The target is a bacterial GIY-YIG domain-containing protein: MWFYVYILKLNNGKHYVGCTANLKERYSRHSKGHVPATRAHLPLKLIWCCSFPDRYKAYEFERYLKSGSGRAFAARHLYKAS

The starting nanobody, numbered sequentially rather than by an antibody scheme: QVQLVESGGGLVQAGGSLRLSCAASGFTGPIQLIAWFRRAPGKEREFVAAILITKDFEFYTDSVKGRFTISRDHAKNTVSLQMNSLRPEDTAVYYCAALVFRGGKLSGLTYWGQGTRVTVSA

In silico complex, binder last:
């Protein structure tokens, strides 16, 4: 079973990092304004994701990407096309 | 001197396999993460797979999940990328990169290898 860590670009120019077992369903909820953390900043776009074979590893990487070091890594190497 | 050296690239038929290796040497600080990136002709460099060294966490871009496996050999201080079920769209120069965090600073240092070419023929 695969677990996803993903990055959204919000309409305010900021980024949102999340973790889910069902990326298509979760992204649909974000896009429809059904997620409180992001609904004030629609439209939004999925700009990057990756897959983990383990839920706890995905959770730890989500925490890393939310840190200052993780944000810098992601901006330089993961989603620079934005 | 800090050095990352990739090996294992080559020409292979679609459906075939290759194993890439990345040998790291000369690092004076702890390596936090080793990753594989690739650059296809006419495209920007993209993330492929990584392993978080301190936690032994591996993760993959969605297009390679289930086909590629990143692993670490602690005895040799190498990281390998086993690439199975190769497709023509996997054709690229594959680069090894190491991210080293310094003293709690947010700006990590990234070191790159010279790359190894992988060609997958139809």
């Amino acid at each position: 079973m695969w677990f996803y860590v993903y990055i959204l670009k919000l309409n305010n120019g900021k980024h949102y990092v999340g973790c889910t077992a069902n990326l298509k369903e979760r992204y649909s909820r974000h896009s429809k304004g059904h997620v409180p953390a992001t609904r004030a900043h629609l439209p939004l776009k999925l700009i990057w994701c990756c897959s983990f074979p383990d839920r706890y590893k995905a959770y730890e990487f989500e925490r890393y990407l939310k840190s200052g070091s993780g944000r810098a890594f992601a901006a330089r190497h993961l989603y620079k096309a934005s | 001197q800090v050095q990352l050296v990739e090996s294992g690239g080559g020409l292979v038929q679609a459906g075939g396999s290759l194993r890439l290796s990345c040998a790291a040497s000369g690092f004076t600080g702890p390596i936090q993460l080793i990753a594989w990136f690739r650059r296809a002709p006419g495209k920007e460099r993209e993330f492929v797979a990584a392993i978080l060294i301190t936690k032994d966490f591996e993760f993959y871009t969605d297009s390679v999940k289930g086909r590629f496996t990143i692993s670490r050999d602690h005895a040799k201080n190498t990281v390998s990328l086993q690439m199975n079920s190769l497709r023509p769209e996997d054709t690229a120069v594959y680069y090894c990169a190491a991210l080293v965090f310094r003293g709690g600073k947010l700006s990590g240092l990234t070191y790159w290898g010279q790359g190894t070419r992988v060609t997958v023929s139809a």

All structures and binding effects here are computed, not measured, and may be mistaken.

The first mutant changes the binder's Lys55 to Asp in CDR2. The starting design has no reliable pose, so its contacts are unknown. Computed binding goes down. The mutant has no dependable pose either, leaving the cost of this charge reversal unexplained.

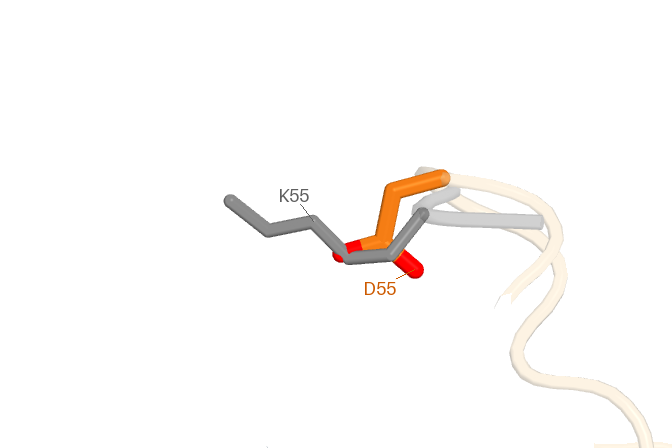
Lys55 to Asp, with the old side chain gray and the new one orange; target residues, otherwise blue, are too distant to draw. The close-ups each come from a single predicted structure, whose polar contacts are dashed; only those that persist from model to model count as bonds in the text.

Again from the starting design, Leu99 to Val shortens a CDR3 side chain with no known partner. Computed binding is essentially unchanged and the pose stays uncertain, so the start remains the baseline.

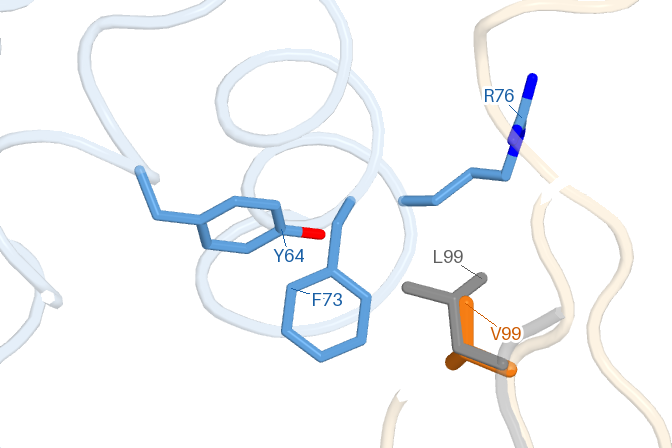
Leu99 to Val, with target Tyr64, Phe73 and Arg76.

Lys105 to Pro alters another CDR3 residue whose contacts are unknown. This mutant is predicted to bind more weakly and is dropped. Proline may constrain the loop unfavorably, but there is no trustworthy pose to check.

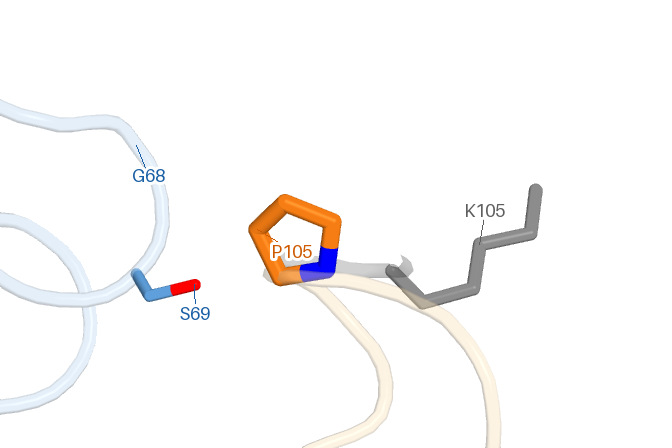
Lys105 to Pro, with target Gly68 and Ser69.

The next mutant combines Gln32 to Phe in CDR1 with Phe57 to Thr and Glu58 to Gly in CDR2, all without assignable contacts beforehand. Computed binding goes up, and this becomes the baseline. A clear pose emerges: Phe32 rests on target Tyr64, Thr57 lies against target Lys57, and Gly58 grazes target Phe52 and Pro53. An aromatic pairing and a less bulky CDR2 could both help, though no substitution can be credited alone.

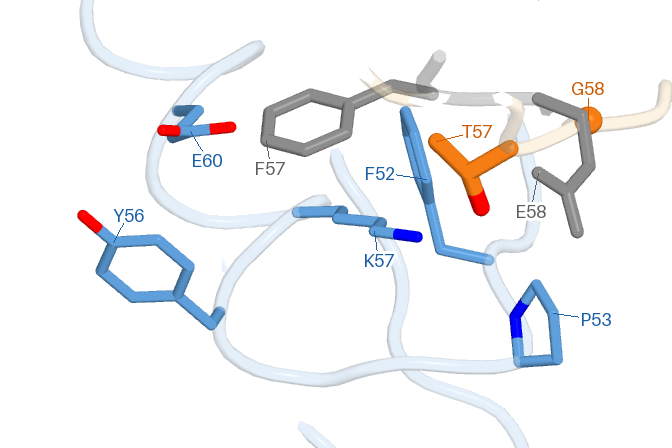
Phe57 to Thr and Glu58 to Gly, with target Phe52, Pro53, Tyr56, Lys57 and Glu60.

On that baseline, Phe59 to Leu in CDR2 comes with Leu99 to Trp and Thr110 to Trp in CDR3. Phe59 sits against target Cys50, Phe52 and Phe61, Leu99 touches target Phe73, and Thr110 leans on and hydrogen-bonds to target His77. Computed binding falls sharply, so none is kept. The pose becomes uncertain, perhaps through loss of the phenyl ring, crowding by the tryptophans, or both.

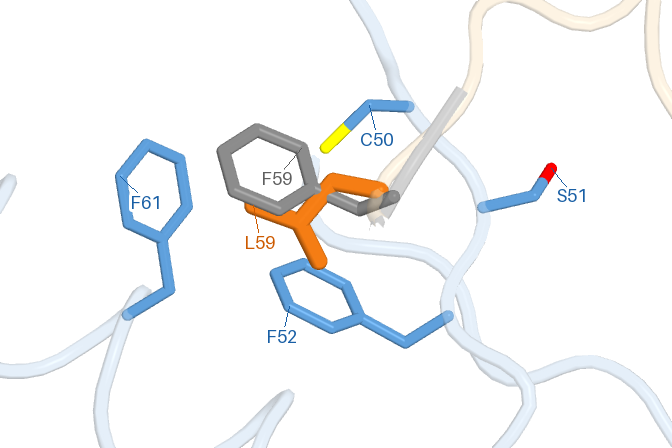
Phe59 to Leu overlaid on the earlier pose, with target Cys50, Ser51, Phe52 and Phe61.

Thr57 to Asp puts a negative charge on the binder residue touching target Lys57. The prediction is weaker binding, and Thr stays. No reliable pose supports a salt bridge. Threonine may suit the lysine's hydrocarbon stem better than a carboxylate does.

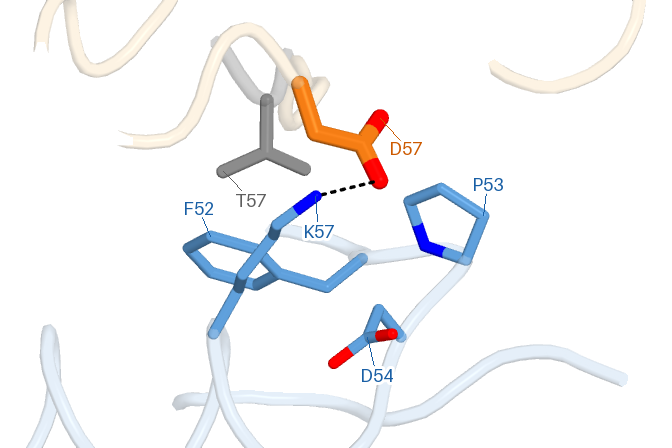
Thr57 to Asp, with target Phe52, Pro53, Asp54 and Lys57.

In CDR3, Leu106 to Gly removes a side chain that rests on target Tyr64. Computed binding drops, leaving the baseline as it is. The mutant cannot be placed with confidence, plausibly because glycine gives up a hydrophobic contact and loosens the loop.

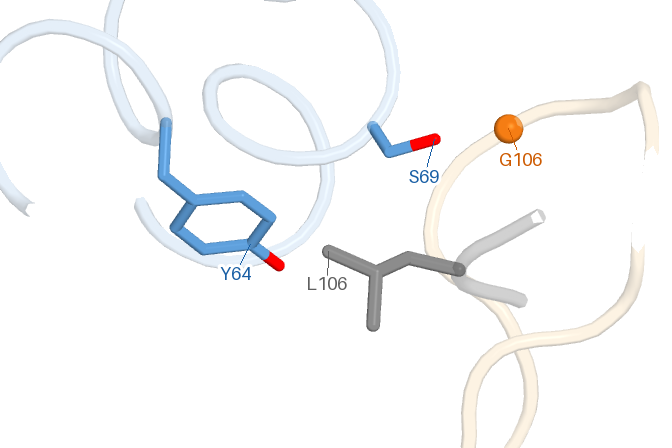
Leu106 to Gly overlaid on the earlier pose, with target Tyr64 and Ser69.

Phe59 to Trp enlarges the binder ring facing target Cys50, Phe52 and Phe61. This mutant is predicted to bind much more weakly and is discarded. Its pose is unresolved, but the indole may simply be too large for that patch.

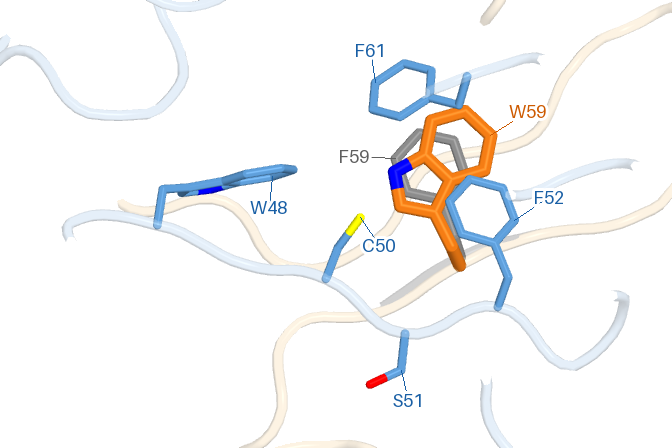
Phe59 to Trp overlaid on the earlier pose, with target Trp48, Cys50, Phe52 and Phe61.

Thr57 to Tyr swaps the small binder residue beside target Lys57 for an aromatic one. Computed binding goes down, so Thr is retained. With no firm pose, crowding is only a guess, although it fits the uncertain pose of the starting design, which has Phe here.

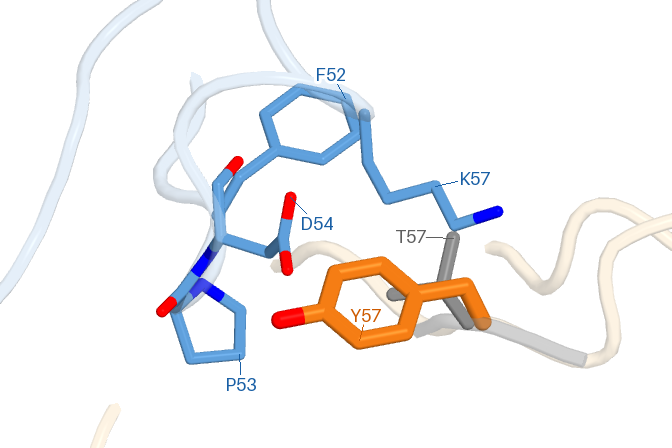
Thr57 to Tyr, with target Phe52, Pro53, Asp54 and Lys57.

With Phe59 to Gln, a polar amide replaces the ring on target Cys50, Phe52 and Phe61. Predicted binding is far weaker, and the baseline stands. The pose is no longer defined, probably because glutamine is a poor partner for such a nonpolar surface.

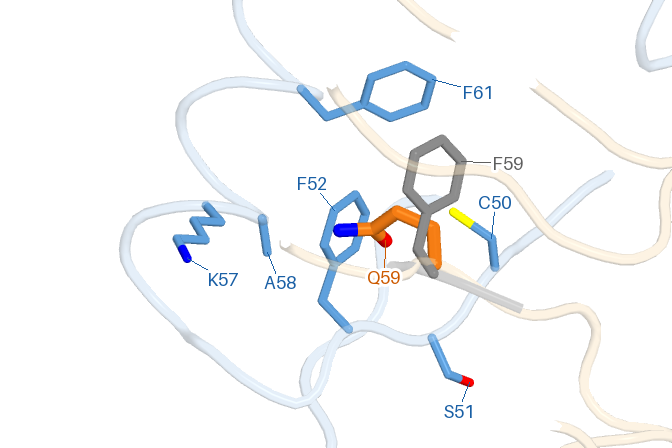
Phe59 to Gln overlaid on the earlier pose, with target Cys50, Phe52, Lys57 and Phe61.

Lys55 to Tyr replaces a binder residue that lies along target Lys57 and forms a salt bridge with target Glu60. Computed binding goes down steeply, so Lys stays. No convincing pose remains. Both Tyr and the earlier Asp remove the positive charge, which suggests that it matters here.

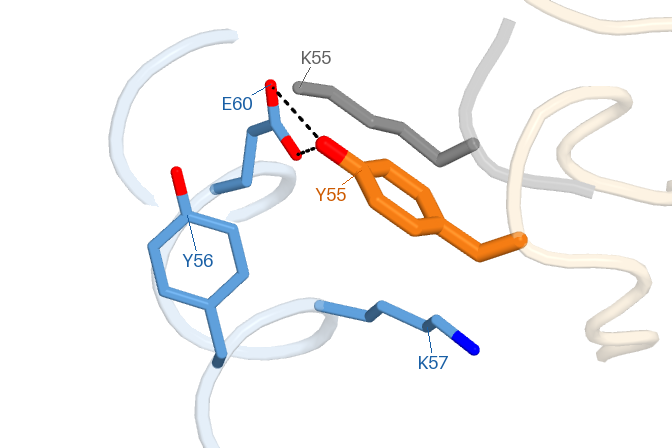
Lys55 to Tyr, with target Tyr56, Lys57 and Glu60.

Leu33 to Tyr in CDR1 is next, together with Leu99 to Asp and Leu106 to Ile. On the target, Phe61 and Phe73 are only brushed by Leu33, while Phe73 meets Leu99 and Tyr64 meets Leu106. The combination is predicted to bind far more weakly and is set aside. It has no reliable pose. A charge beside target Phe73 is a reasonable suspect, but the effects cannot be separated.

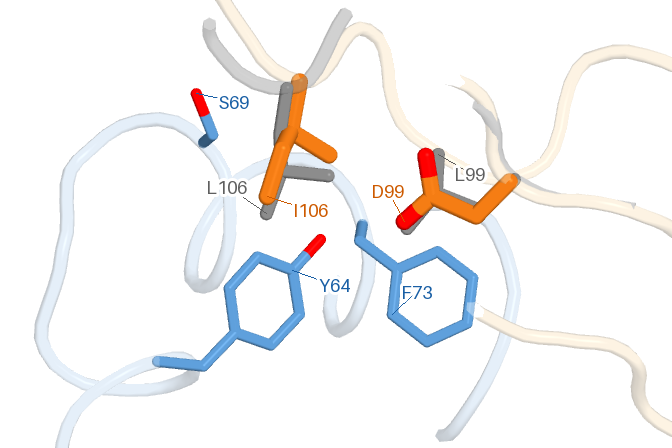
Leu106 to Ile and Leu99 to Asp overlaid on the earlier pose, with target Tyr64, Ser69 and Phe73.

Another mutant carries Leu52 to Ile and Phe59 to Tyr in CDR2, plus Gly108 to Met in CDR3. Leu52 skims target Phe52 and Phe61, Phe59 covers those and Cys50, and Gly108 makes a backbone hydrogen bond to target Arg76. A large fall in computed binding leaves the baseline unchanged. The pose is uncertain, and either a hydroxyl in the nonpolar patch or added bulk in CDR3 could contribute.

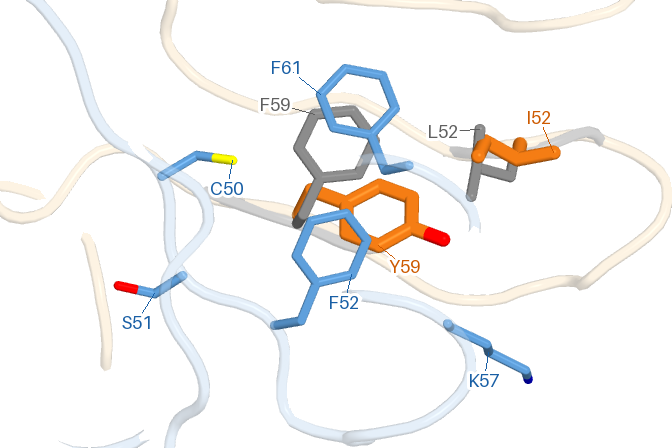
Phe59 to Tyr and Leu52 to Ile overlaid on the earlier pose, with target Cys50, Phe52, Lys57 and Phe61.

Thr54 to Arg in CDR2 is combined with Phe101 to Gly and Lys105 to Ser in CDR3. None of the old residues consistently touches the target. This mutant is predicted to bind more tightly and becomes the baseline. The new residues make no lasting contact either. Elsewhere, binder Leu33 settles on target Phe73, binder Gly104 gains a backbone hydrogen bond to target Ser69, and binder Leu106 leaves target Tyr64. The benefit looks indirect, perhaps from a change in loop shape.

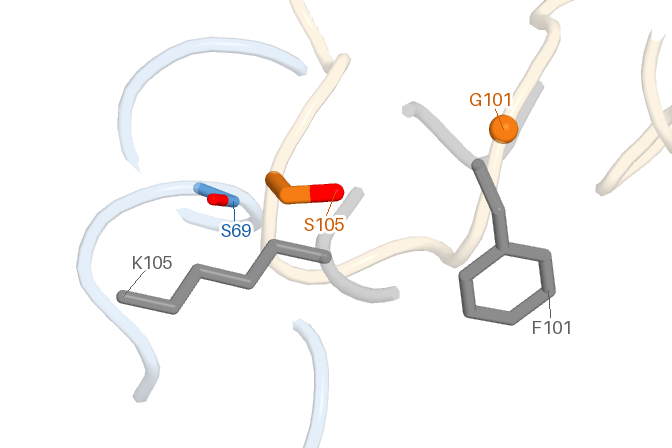
Lys105 to Ser and Phe101 to Gly, with target Ser69.

In this background, Leu99 to Val trims a binder side chain touching target Phe73. Computed binding goes down, and Leu is kept. Valine still reaches Phe73, so the contacts do not explain the loss.

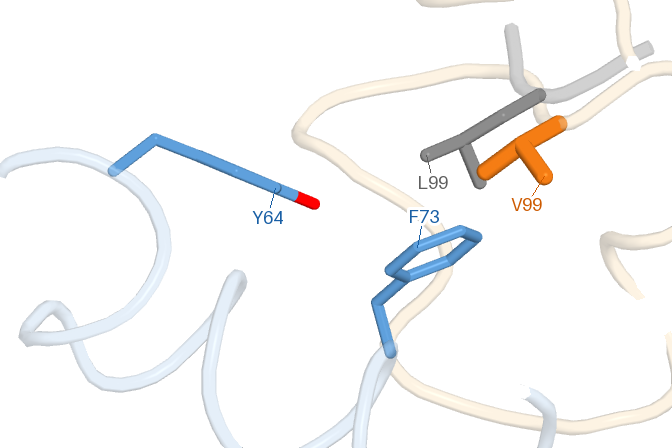
Leu99 to Val, with target Tyr64 and Phe73.

Leu33 to Phe places a ring at the CDR1 position now resting on target Phe73. Computed binding rises, making this the baseline. Phe33 keeps that contact, and in the binder's framework, Phe37 meets target Leu78 and Trp112 meets target His77. Binder Thr110 loses both its packing and its hydrogen bond with His77. The larger ring may seat the nanobody so that more framework engages.

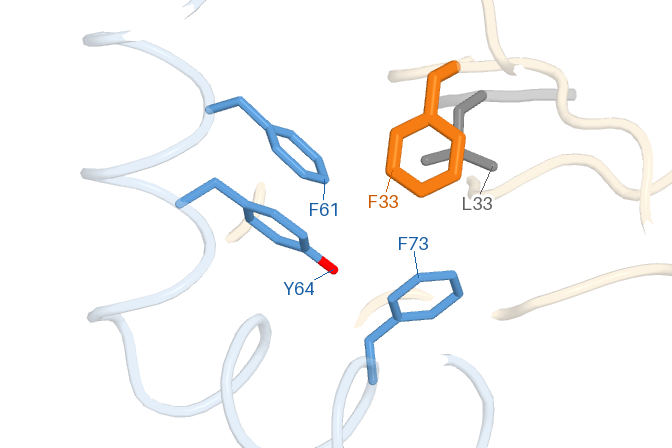
Leu33 to Phe, with target Phe61, Tyr64 and Phe73.

With Phe33 in place, Leu99 to Val shortens a residue that now touches target Tyr64 as well as Phe73. The mutant is predicted to bind more tightly and is carried forward. Val99 keeps only Phe73, while binder Phe33 picks up Tyr64 and binder Phe37 gains Phe73. Valine probably makes room for the ring at 33, which would explain why it is neutral or harmful when that residue is Leu.

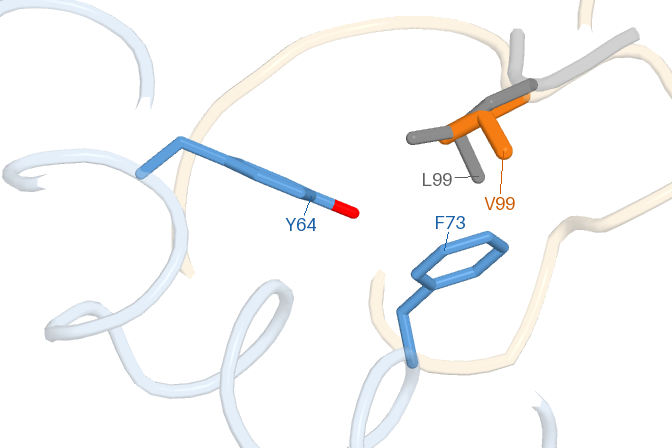
Leu99 to Val, shown beside target Tyr64 and Phe73.

Phe33 to Ile, Phe59 to Tyr and Gly103 to Glu then change all three CDRs. Phe33 spans target Phe61, Tyr64 and Phe73, Phe59 covers target Cys50, Phe52 and Phe61, and Gly103 just reaches target Ser69. Computed binding drops heavily, and the baseline is retained. No dependable pose is left. Disturbing both aromatic contacts is a likely cause, though the glutamate may also contribute.

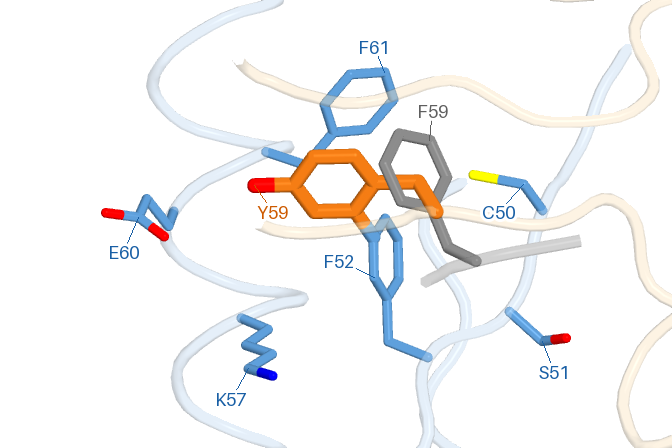
Phe59 to Tyr, with target Cys50, Phe52, Lys57, Glu60 and Phe61.

The best design overall carries Gln32 to Phe, Leu33 to Phe, Thr54 to Arg, Phe57 to Thr, Glu58 to Gly, Leu99 to Val, Phe101 to Gly and Lys105 to Ser. It has a confidently modelled interface and is predicted to bind far more tightly than the start.

Its sequence: QVQLVESGGGLVQAGGSLRLSCAASGFTGPIFFIAWFRRAPGKEREFVAAILIRKDTGFYTDSVKGRFTISRDHAKNTVSLQMNSLRPEDTAVYYCAAVVGRGGSLSGLTYWGQGTRVTVSA

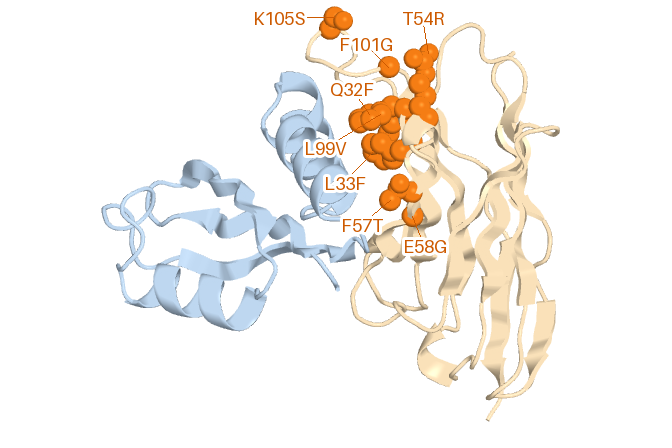
The final complex, with the target pale blue, the binder pale orange and side chains that differ from the start as orange spheres.

For this target, the predictions favor covering its aromatic surface with hydrophobic side chains of closely matched size. Binder position 59 prefers Phe against target Cys50, Phe52 and Phe61. Phe33 bridges target Phe61, Tyr64 and Phe73, works best with the smaller Val99, and is joined on Tyr64 by Phe32. Nearby, the models favor a positive Lys55 beside target Glu60 and a small, neutral Thr57 against target Pro53 and Lys57.

The binder's framework also contributes, although no mutant tests it. Phe37, Phe47 and Trp112 together cover target Trp48, Phe73, His77 and Leu78. Hydrogen bonds link Arg45 to target His77, the Tyr60 backbone and Asp62 to target Ser51, and Lys65 to target Tyr4.

On the binder, the predictions argue against Trp or Gln at 59, Asp or Tyr at 55 or 57, Pro at 105 and Gly at 106. Leu or Tyr at 59, Tyr or Ile at 33, and Trp or Asp at 99 are also suspect, but appear only in combined mutants. Positions 33 and 99 are best chosen together, since the preferred size at 99 appears to depend on what occupies 33.